Fitting an antibody to NHP2-like protein 1

A protein surface that mixes charged, polar and oily groups poses an awkward problem. A binder gains by covering the oily parts, but every polar group it pulls away from water needs a new partner. This site on NHP2-like protein 1 is such a surface, with arginines, aspartates and glutamines lying among leucine, alanine, valine and proline across helices and loops.

The target sequence is: MSEVEVNPKAYPLADAQLTKTLLDLVQQSCNYKQLRKGANEATKTLNRGIAEFIVMAADAEPLEIILHLPLLCEDKNVPYVFVRSKQALGRACGVSRPVIACSITIKEGSQLKPQIQSVQQAIERLLV

The starting binder is an antibody Fv with heavy and light variable domains: VH: QVQLQESGPGLVKPSETLSLTCTVSGFSISYEDLHWVRQAPGKGLEWLGVILVSGRTDYNTPFTSRLTISVDTSKNQFSLKLSSVTAADTAVYYCARDKDFTLDHWGQGTLVTVSS VL: EIVLTQSPDFQSVTPKEKVTITCRASQSVENQLHWYQQKPDQSPKLLIKHISTLESGIPSRFSGSGSGTDFTLTINSLEAEDAATYYCQQSGPNSMTFGQGTKLEIK

This is the structural model for those sequences.
Amino acid sequence: MSEVEVNPKAYPLADAQLTKTLLDLVQQSCNYKQLRKGANEATKTLNRGIAEFIVMAADAEPLEIILHLPLLCEDKNVPYVFVRSKQALGRACGVSRPVIACSITIKEGSQLKPQIQSVQQAIERLLV
Amino acid sequence: QVQLQESGPGLVKPSETLSLTCTVSGFSISYEDLHWVRQAPGKGLEWLGVILVSGRTDYNTPFTSRLTISVDTSKNQFSLKLSSVTAADTAVYYCARDKDFTLDHWGQGTLVTVSS
Amino acid sequence: EIVLTQSPDFQSVTPKEKVTITCRASQSVENQLHWYQQKPDQSPKLLIKHISTLESGIPSRFSGSGSGTDFTLTINSLEAEDAATYYCQQSGPNSMTFGQGTKLEIK
Repeated sequence: MSEVEVNPKAYPLADAQLTKTLLDLVQQSCNYKQLRKGANEATKTLNRGIAEFIVMAADAEPLEIILHLPLLCEDKNVPYVFVRSKQALGRACGVSRPVIACSITIKEGSQLKPQIQSVQQAIERLLV
Repeated sequence: QVQLQESGPGLVKPSETLSLTCTVSGFSISYEDLHWVRQAPGKGLEWLGVILVSGRTDYNTPFTSRLTISVDTSKNQFSLKLSSVTAADTAVYYCARDKDFTLDHWGQGTLVTVSS
Repeated sequence: EIVLTQSPDFQSVTPKEKVTITCRASQSVENQLHWYQQKPDQSPKLLIKHISTLESGIPSRFSGSGSGTDFTLTINSLEAEDAATYYCQQSGPNSMTFGQGTKLEIK
């Protein structure tokens, strides 16, 4: 059986290497209290102007329940990216359930800033 | 079709390192969490550990000092190394894919016997 | 650490009868309780996921129920091929735990 095909609306999709980096950063962001879990929480961070970037899961069922997030990210000029698996994102968020979206939040003086900036640049290269 | 298959030596001497490889087809290991589970003869299932998509590994507490799980994405394989084995490590070893926090596909299992 | 305790350890059963197997968790596991079937000399097979959802291809005579810490696997009309060992299993974000198993044999 070949790999399950990803919904093309889940754009941009992280490749394997970026996915590994993203999920590690999500986990670290959780440890540093710079993470909000869930589509509603992600929406709130965007409206409040405190989001560094948004990670979404391409296998959300249905995907349409999070597709407002790319539009809102573009309106707010916030980078966003999809990973393939809501299970993997949930584990990175430190929970034993799927997570379909999360937000890495702005924190002044954050130790994660260099890693966040590197990921933001990698996401921007995907959008060419 | 998803398939997992364990391979490695069936006999390991005490104090040596048990080393197994799981070869996977039908999906890319770069995107799935992967587990090792074992079953001593006549006993129940014992979870050994997981390697997550992030590259993080987590091991069952009794094994944290002896167990290493790693991946080779170029070969679509992941492996188990268990050091300093004793007769208590004799078991059938399974690799399995994590889907939705369950183990939805398992390898056929390989018996490893620890004996002089 | 979560401990799963199954009951009974062993049960001799008659075909066509209803069989129940219980699994008790040492603390709440929400919906992360799953059931596996293992026939002699075979790999375990996922049977029921998330308490009550049957895996594809599993006969409807199997059902799961429960909440919190107490869970039940039910086989409503036992078939001969259901002679196997059954395990409950719990998932944390980075760990898994199996019950000790319940062996069913046909009378």

Residues are numbered sequentially along each chain, without an antibody numbering scheme. Every structure here is modelled, and every effect on binding is a computed judgment of the interface, with nothing measured. Each trial mutates the best design so far, called the incumbent.

What happens when heavy D33L/F101L puts leucines in two binding loops? Heavy D33, in CDR-H1, forms a salt bridge with target R91, while heavy F101, in CDR-H3, lies against target Q87, R91, S96 and R97. The variant scores far below the starting design, which remains the incumbent. No reliable bound arrangement emerges. Losing a charge pair and shrinking an aromatic side chain could both hurt, and this trial cannot separate them.

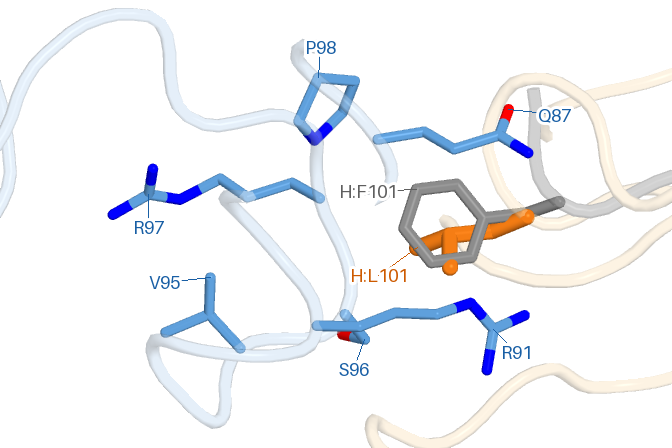
Heavy F101L beside target Q87, R91, S96 and R97, with the old side chain gray, the new one orange and target residues blue. Each close-up shows one of several predicted models, with close polar atoms joined by dashes; the text goes by what most predictions agree on, which may be fewer bonds.

How does heavy S28D/S54Q fare? Heavy S28, in CDR-H1, only grazes target E3, and heavy S54, in CDR-H2, rests on target L23. Predicted binding is improved, and both mutations enter the incumbent. Heavy D28 makes no lasting contact, whereas Q54 keeps target L23, reaches D24 and hydrogen bonds to Q27. A longer side chain with an amide tip seems to suit this partly oily, partly polar helix face, although neither mutation is tested alone.

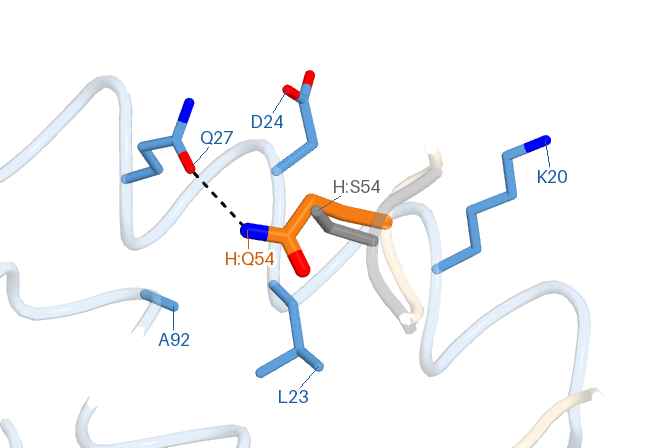
Heavy S54Q with target L23, D24 and Q27.

What does heavy R56N do? This CDR-H2 arginine leans on target Q27 and hydrogen bonds to it. Predicted binding is greatly reduced, so the arginine stays. The variant cannot be placed on the target with confidence. Asparagine can also form hydrogen bonds, but it is shorter and uncharged, so it may lack the reach this position needs.

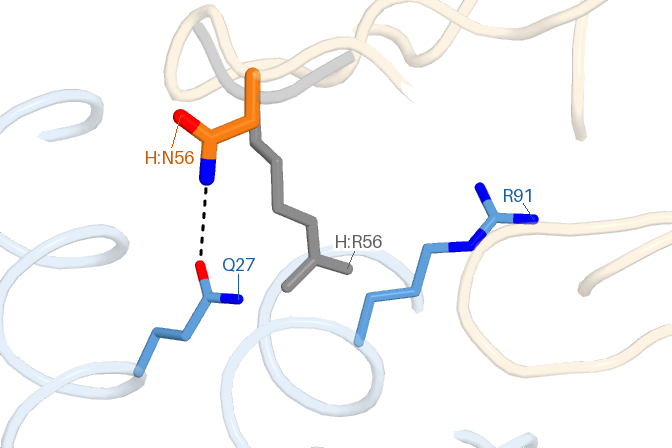
Heavy R56N with target Q27 and R91.

How does the interface respond to heavy F101S? In the incumbent, the phenylalanine sits against target Q87, R91, S96, R97 and P98. The serine version scores far below it and is dropped. It has no dependable pose, probably because a small hydroxyl side chain cannot replace a ring spanning the target's helix and adjoining loop.

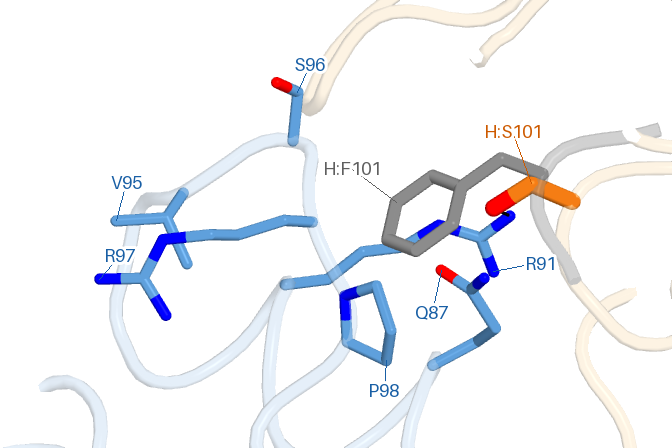
Heavy F101S among target Q87, R91, S96, R97 and P98.

What about heavy F101P? It replaces the same phenylalanine, which touches target Q87, R91 and the S96 to P98 stretch. Predicted binding is sharply reduced, and the incumbent stands. The modelled complex is too uncertain to show new contacts. Proline is largely nonpolar, but it offers no broad flat face and restricts the backbone, and either feature could matter here.

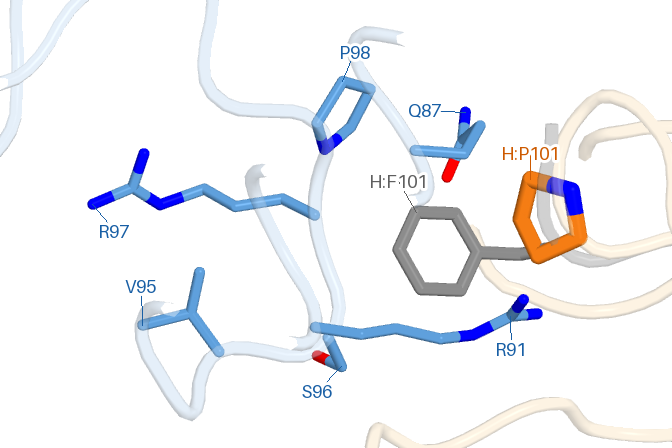
Heavy F101P among target Q87, R91, S96, R97 and P98.

What follows from heavy S30M, in CDR-H1? The serine makes only glancing contact with target A16. This variant scores far below the incumbent and is set aside. Methionine does settle against A16, and light S91 gains a backbone hydrogen bond to target S96. However, heavy Y31 loses its contact with target D15 and its hydrogen bond to the A16 backbone, while heavy D33 loses a hydrogen bond to target Q87. The added bulk appears to disturb a well-placed neighbour.

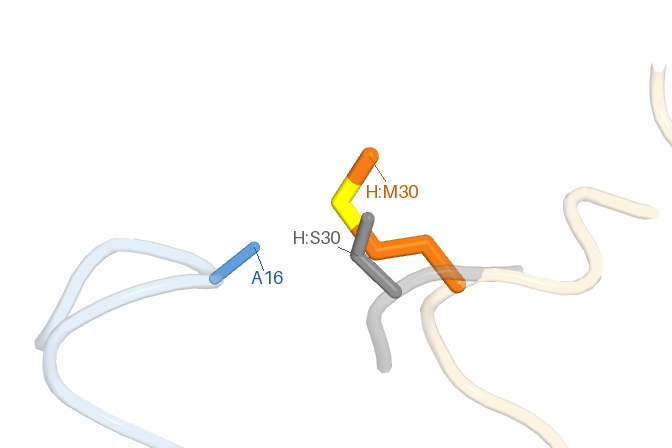
Heavy S30M next to target A16.

Where does heavy H35P/D100K lead? Heavy H35 just brushes target R91, and in this incumbent heavy D100 lightly touches target K86 and Q87. Predicted binding is greatly reduced, and neither mutation is kept. Heavy P35 has no stable contact, but heavy K100 and D98 make backbone hydrogen bonds to target Q87. Heavy D33 also gains packing against target R91, and heavy V53 against target A88. These gains do not explain the result. Proline might strain the domain, or lysine might be repelled by target K86.

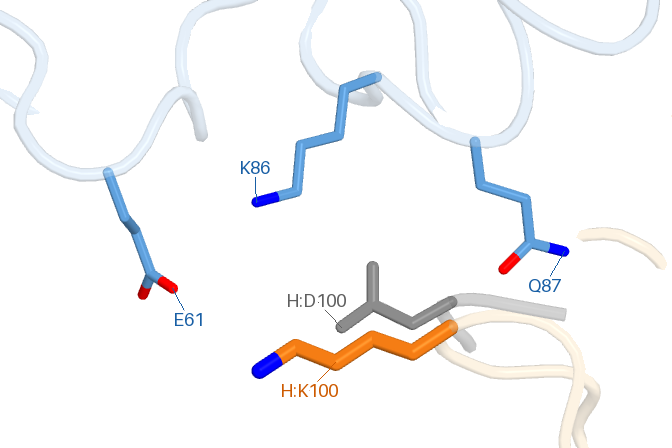
Heavy D100K with target E61, K86 and Q87.

How does heavy Q54M compare? The glutamine touches target L23 and D24 and hydrogen bonds to Q27. Methionine scores below it, so glutamine remains. The new side chain lies against target L23, Q27 and A92, but makes no hydrogen bond. Since the two side chains have similar lengths, the polar tip is probably what gives glutamine its advantage.

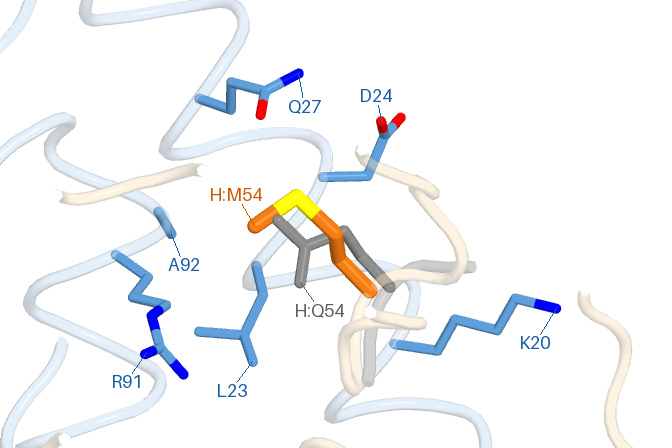
Heavy Q54M with target L23, D24, Q27 and A92.

What is the effect of heavy F101W? The phenylalanine covers target Q87, R91, S96, R97 and P98. Predicted binding is improved, and tryptophan joins the incumbent. It touches the same residues, while heavy D33 gives up its hydrogen bond to target Q87, so the contacts alone do not account for the gain. Plausibly the larger ring fills the space more fully, and its electron-rich face may suit the nearby arginines.

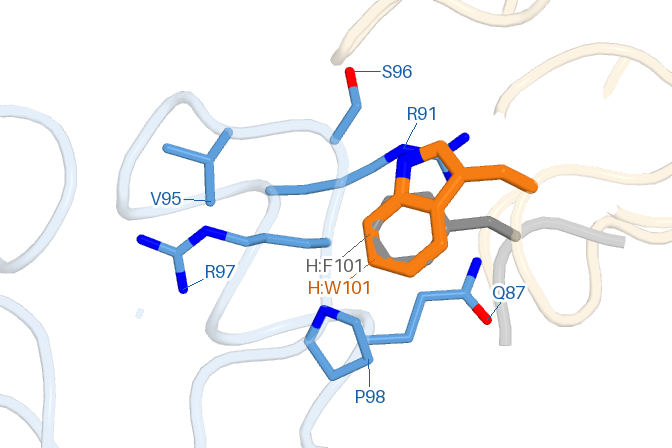
Heavy F101W among target Q87, R91, S96, R97 and P98.

How does the design take heavy Q54L? Glutamine still meets target L23 and D24, with its hydrogen bond to Q27. The leucine variant scores far below the incumbent and is discarded, with no trustworthy placement on the target. Like methionine, leucine lacks the amide. Its branched shape may also be harder to accommodate than methionine's flexible chain or the small original serine.

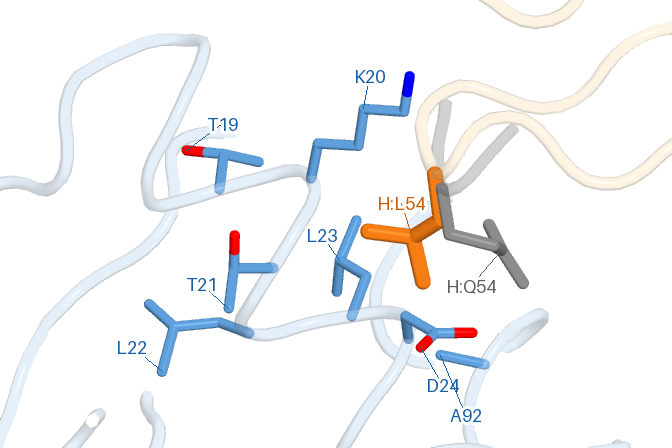
Heavy Q54L, laid onto the earlier design's pose, with target K20, L23, D24 and A92.

What does light G92T change in CDR-L3? The glycine makes faint contact with target S96. Predicted binding is strongly reduced, and glycine is retained. Threonine only skims target R91 and S96. Heavy L52 gains contact with target R91 and heavy D100 with target Q87, but heavy D98 and D100 lose their hydrogen bonds to Q87, and heavy W101 loses target R97. A branched side chain here may shift the loops enough to unsettle CDR-H3.

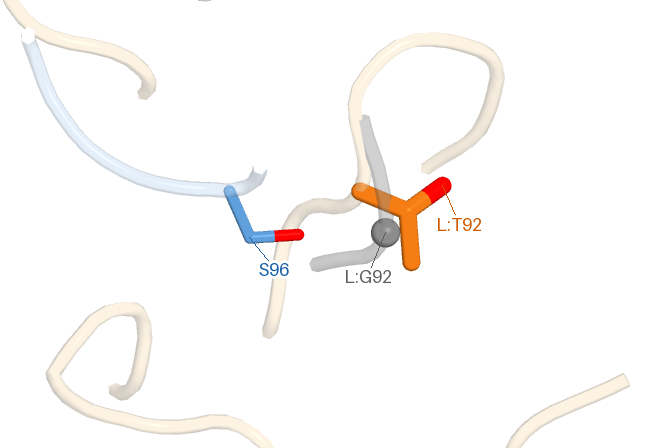
Light G92T next to target S96.

What comes of heavy V53D, in CDR-H2? The valine rests against target L23. The mutant scores far below the incumbent and goes no further. It yields no convincing complex, and a likely reason is that pressing a carboxylate against leucine strips away its water without supplying a polar partner.

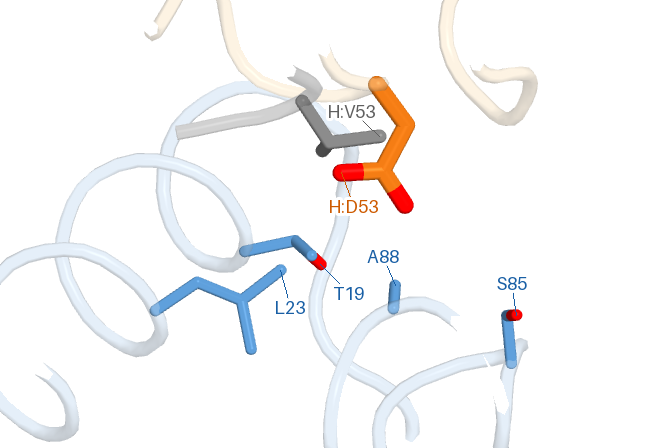
Heavy V53D with target T19, L23, S85 and A88.

How does light P93L play out? This CDR-L3 proline contacts target G94 and V95 and makes a backbone hydrogen bond to R91. The variant scores far above the incumbent and replaces it. Leucine keeps those interactions, packs against target R91 and adds a backbone hydrogen bond to target S96. Light N94 also gains a hydrogen bond to target R91, though light Q32 stops packing against S96. Unlike proline, leucine has a backbone NH to donate, so the benefit may come from both backbone and side chain.

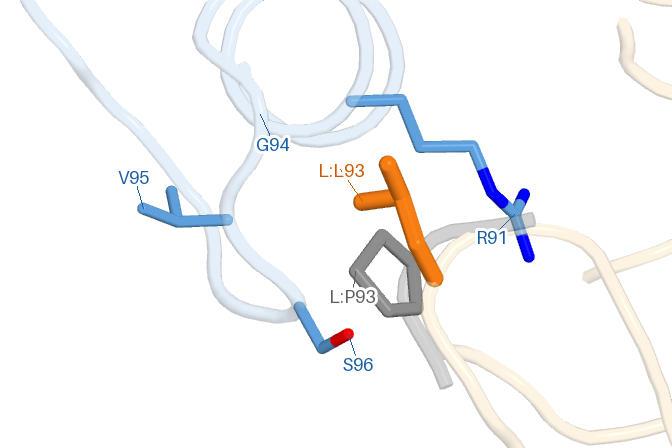
Light P93L with target R91, G94, V95 and S96.

What happens when heavy D33S/D100N makes two acidic positions neutral? Heavy D33 holds its salt bridge to target R91, and heavy D100 makes a backbone hydrogen bond to target Q87. Predicted binding is greatly reduced, so both aspartates stay. The binder finds no reliable position. The salt bridge is the likelier cause, since asparagine could still make a backbone bond, but the mutations are not tested separately.

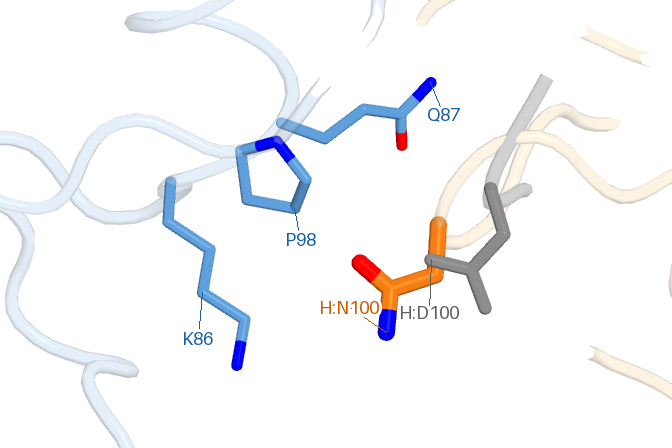
Heavy D100N with target K86, Q87 and P98.

What does heavy W101S do with light L93 now in place? The tryptophan spans target Q87, R91, S96, R97 and P98. Serine scores far below the incumbent and is not adopted. As with the earlier serine at this position, the bound arrangement is uncertain, suggesting that the added light chain contacts cannot substitute for the ring.

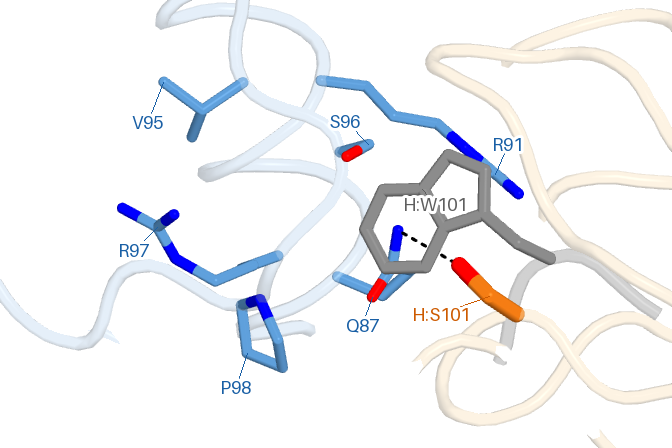
Heavy W101S among target Q87, R91, S96, R97 and P98.

How does light Q32T, in CDR-L1, fare? The glutamine hydrogen bonds to the backbone of target S96. Predicted binding is essentially unchanged, and the incumbent keeps its glutamine. Threonine makes no persistent contact with the target, so that hydrogen bond seems to contribute little, perhaps because water can replace it.

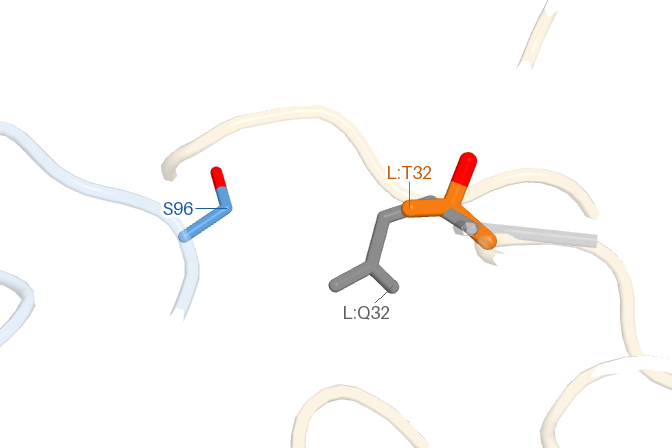
Light Q32T near target S96.

The best design overall carries heavy S28D/S54Q/F101W and light P93L. It scores far above the start, and its interface is predicted with confidence.

Its sequence is: VH: QVQLQESGPGLVKPSETLSLTCTVSGFDISYEDLHWVRQAPGKGLEWLGVILVQGRTDYNTPFTSRLTISVDTSKNQFSLKLSSVTAADTAVYYCARDKDWTLDHWGQGTLVTVSS VL: EIVLTQSPDFQSVTPKEKVTITCRASQSVENQLHWYQQKPDQSPKLLIKHISTLESGIPSRFSGSGSGTDFTLTINSLEAEDAATYYCQQSGLNSMTFGQGTKLEIK

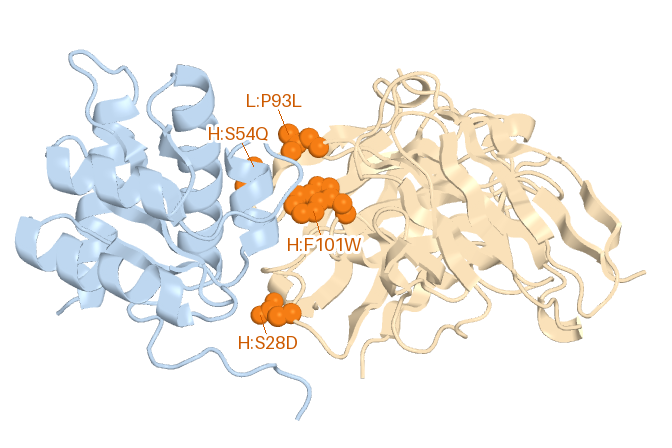
The whole final complex, with the target pale blue, the binder pale orange and side chains that differ from the start as orange spheres.

The predictions favor a binder that surrounds target R91 and grips the loop after it. Acidic side chains at heavy 33 and 98 pair with that arginine, while heavy D98 and D100 hydrogen bond to target Q87. Heavy 101 calls for a large aromatic ring, with tryptophan ahead of phenylalanine. At light 93, leucine is much preferred to proline, combining packing with backbone hydrogen bonds as light N94 also engages the arginine.

Around target L23 and Q27, the predictions favor nonpolar valine at heavy 53 and glutamine's long polar side chain at heavy 54. Arginine is preferred to asparagine at heavy 56, although it is not among the final design's main contacts. Heavy Y31 covers target D15, A16 and R84, while light 32 appears more forgiving.

The changes to avoid are small side chains at heavy 101, a negative charge at heavy 53, oily replacements at heavy 54, and added bulk at heavy 30 or light 92. Paired mutations that remove heavy D33 or D100 also score poorly. Extra contacts alone do not ensure better predicted binding, so each should be weighed against what shifts elsewhere in the interface.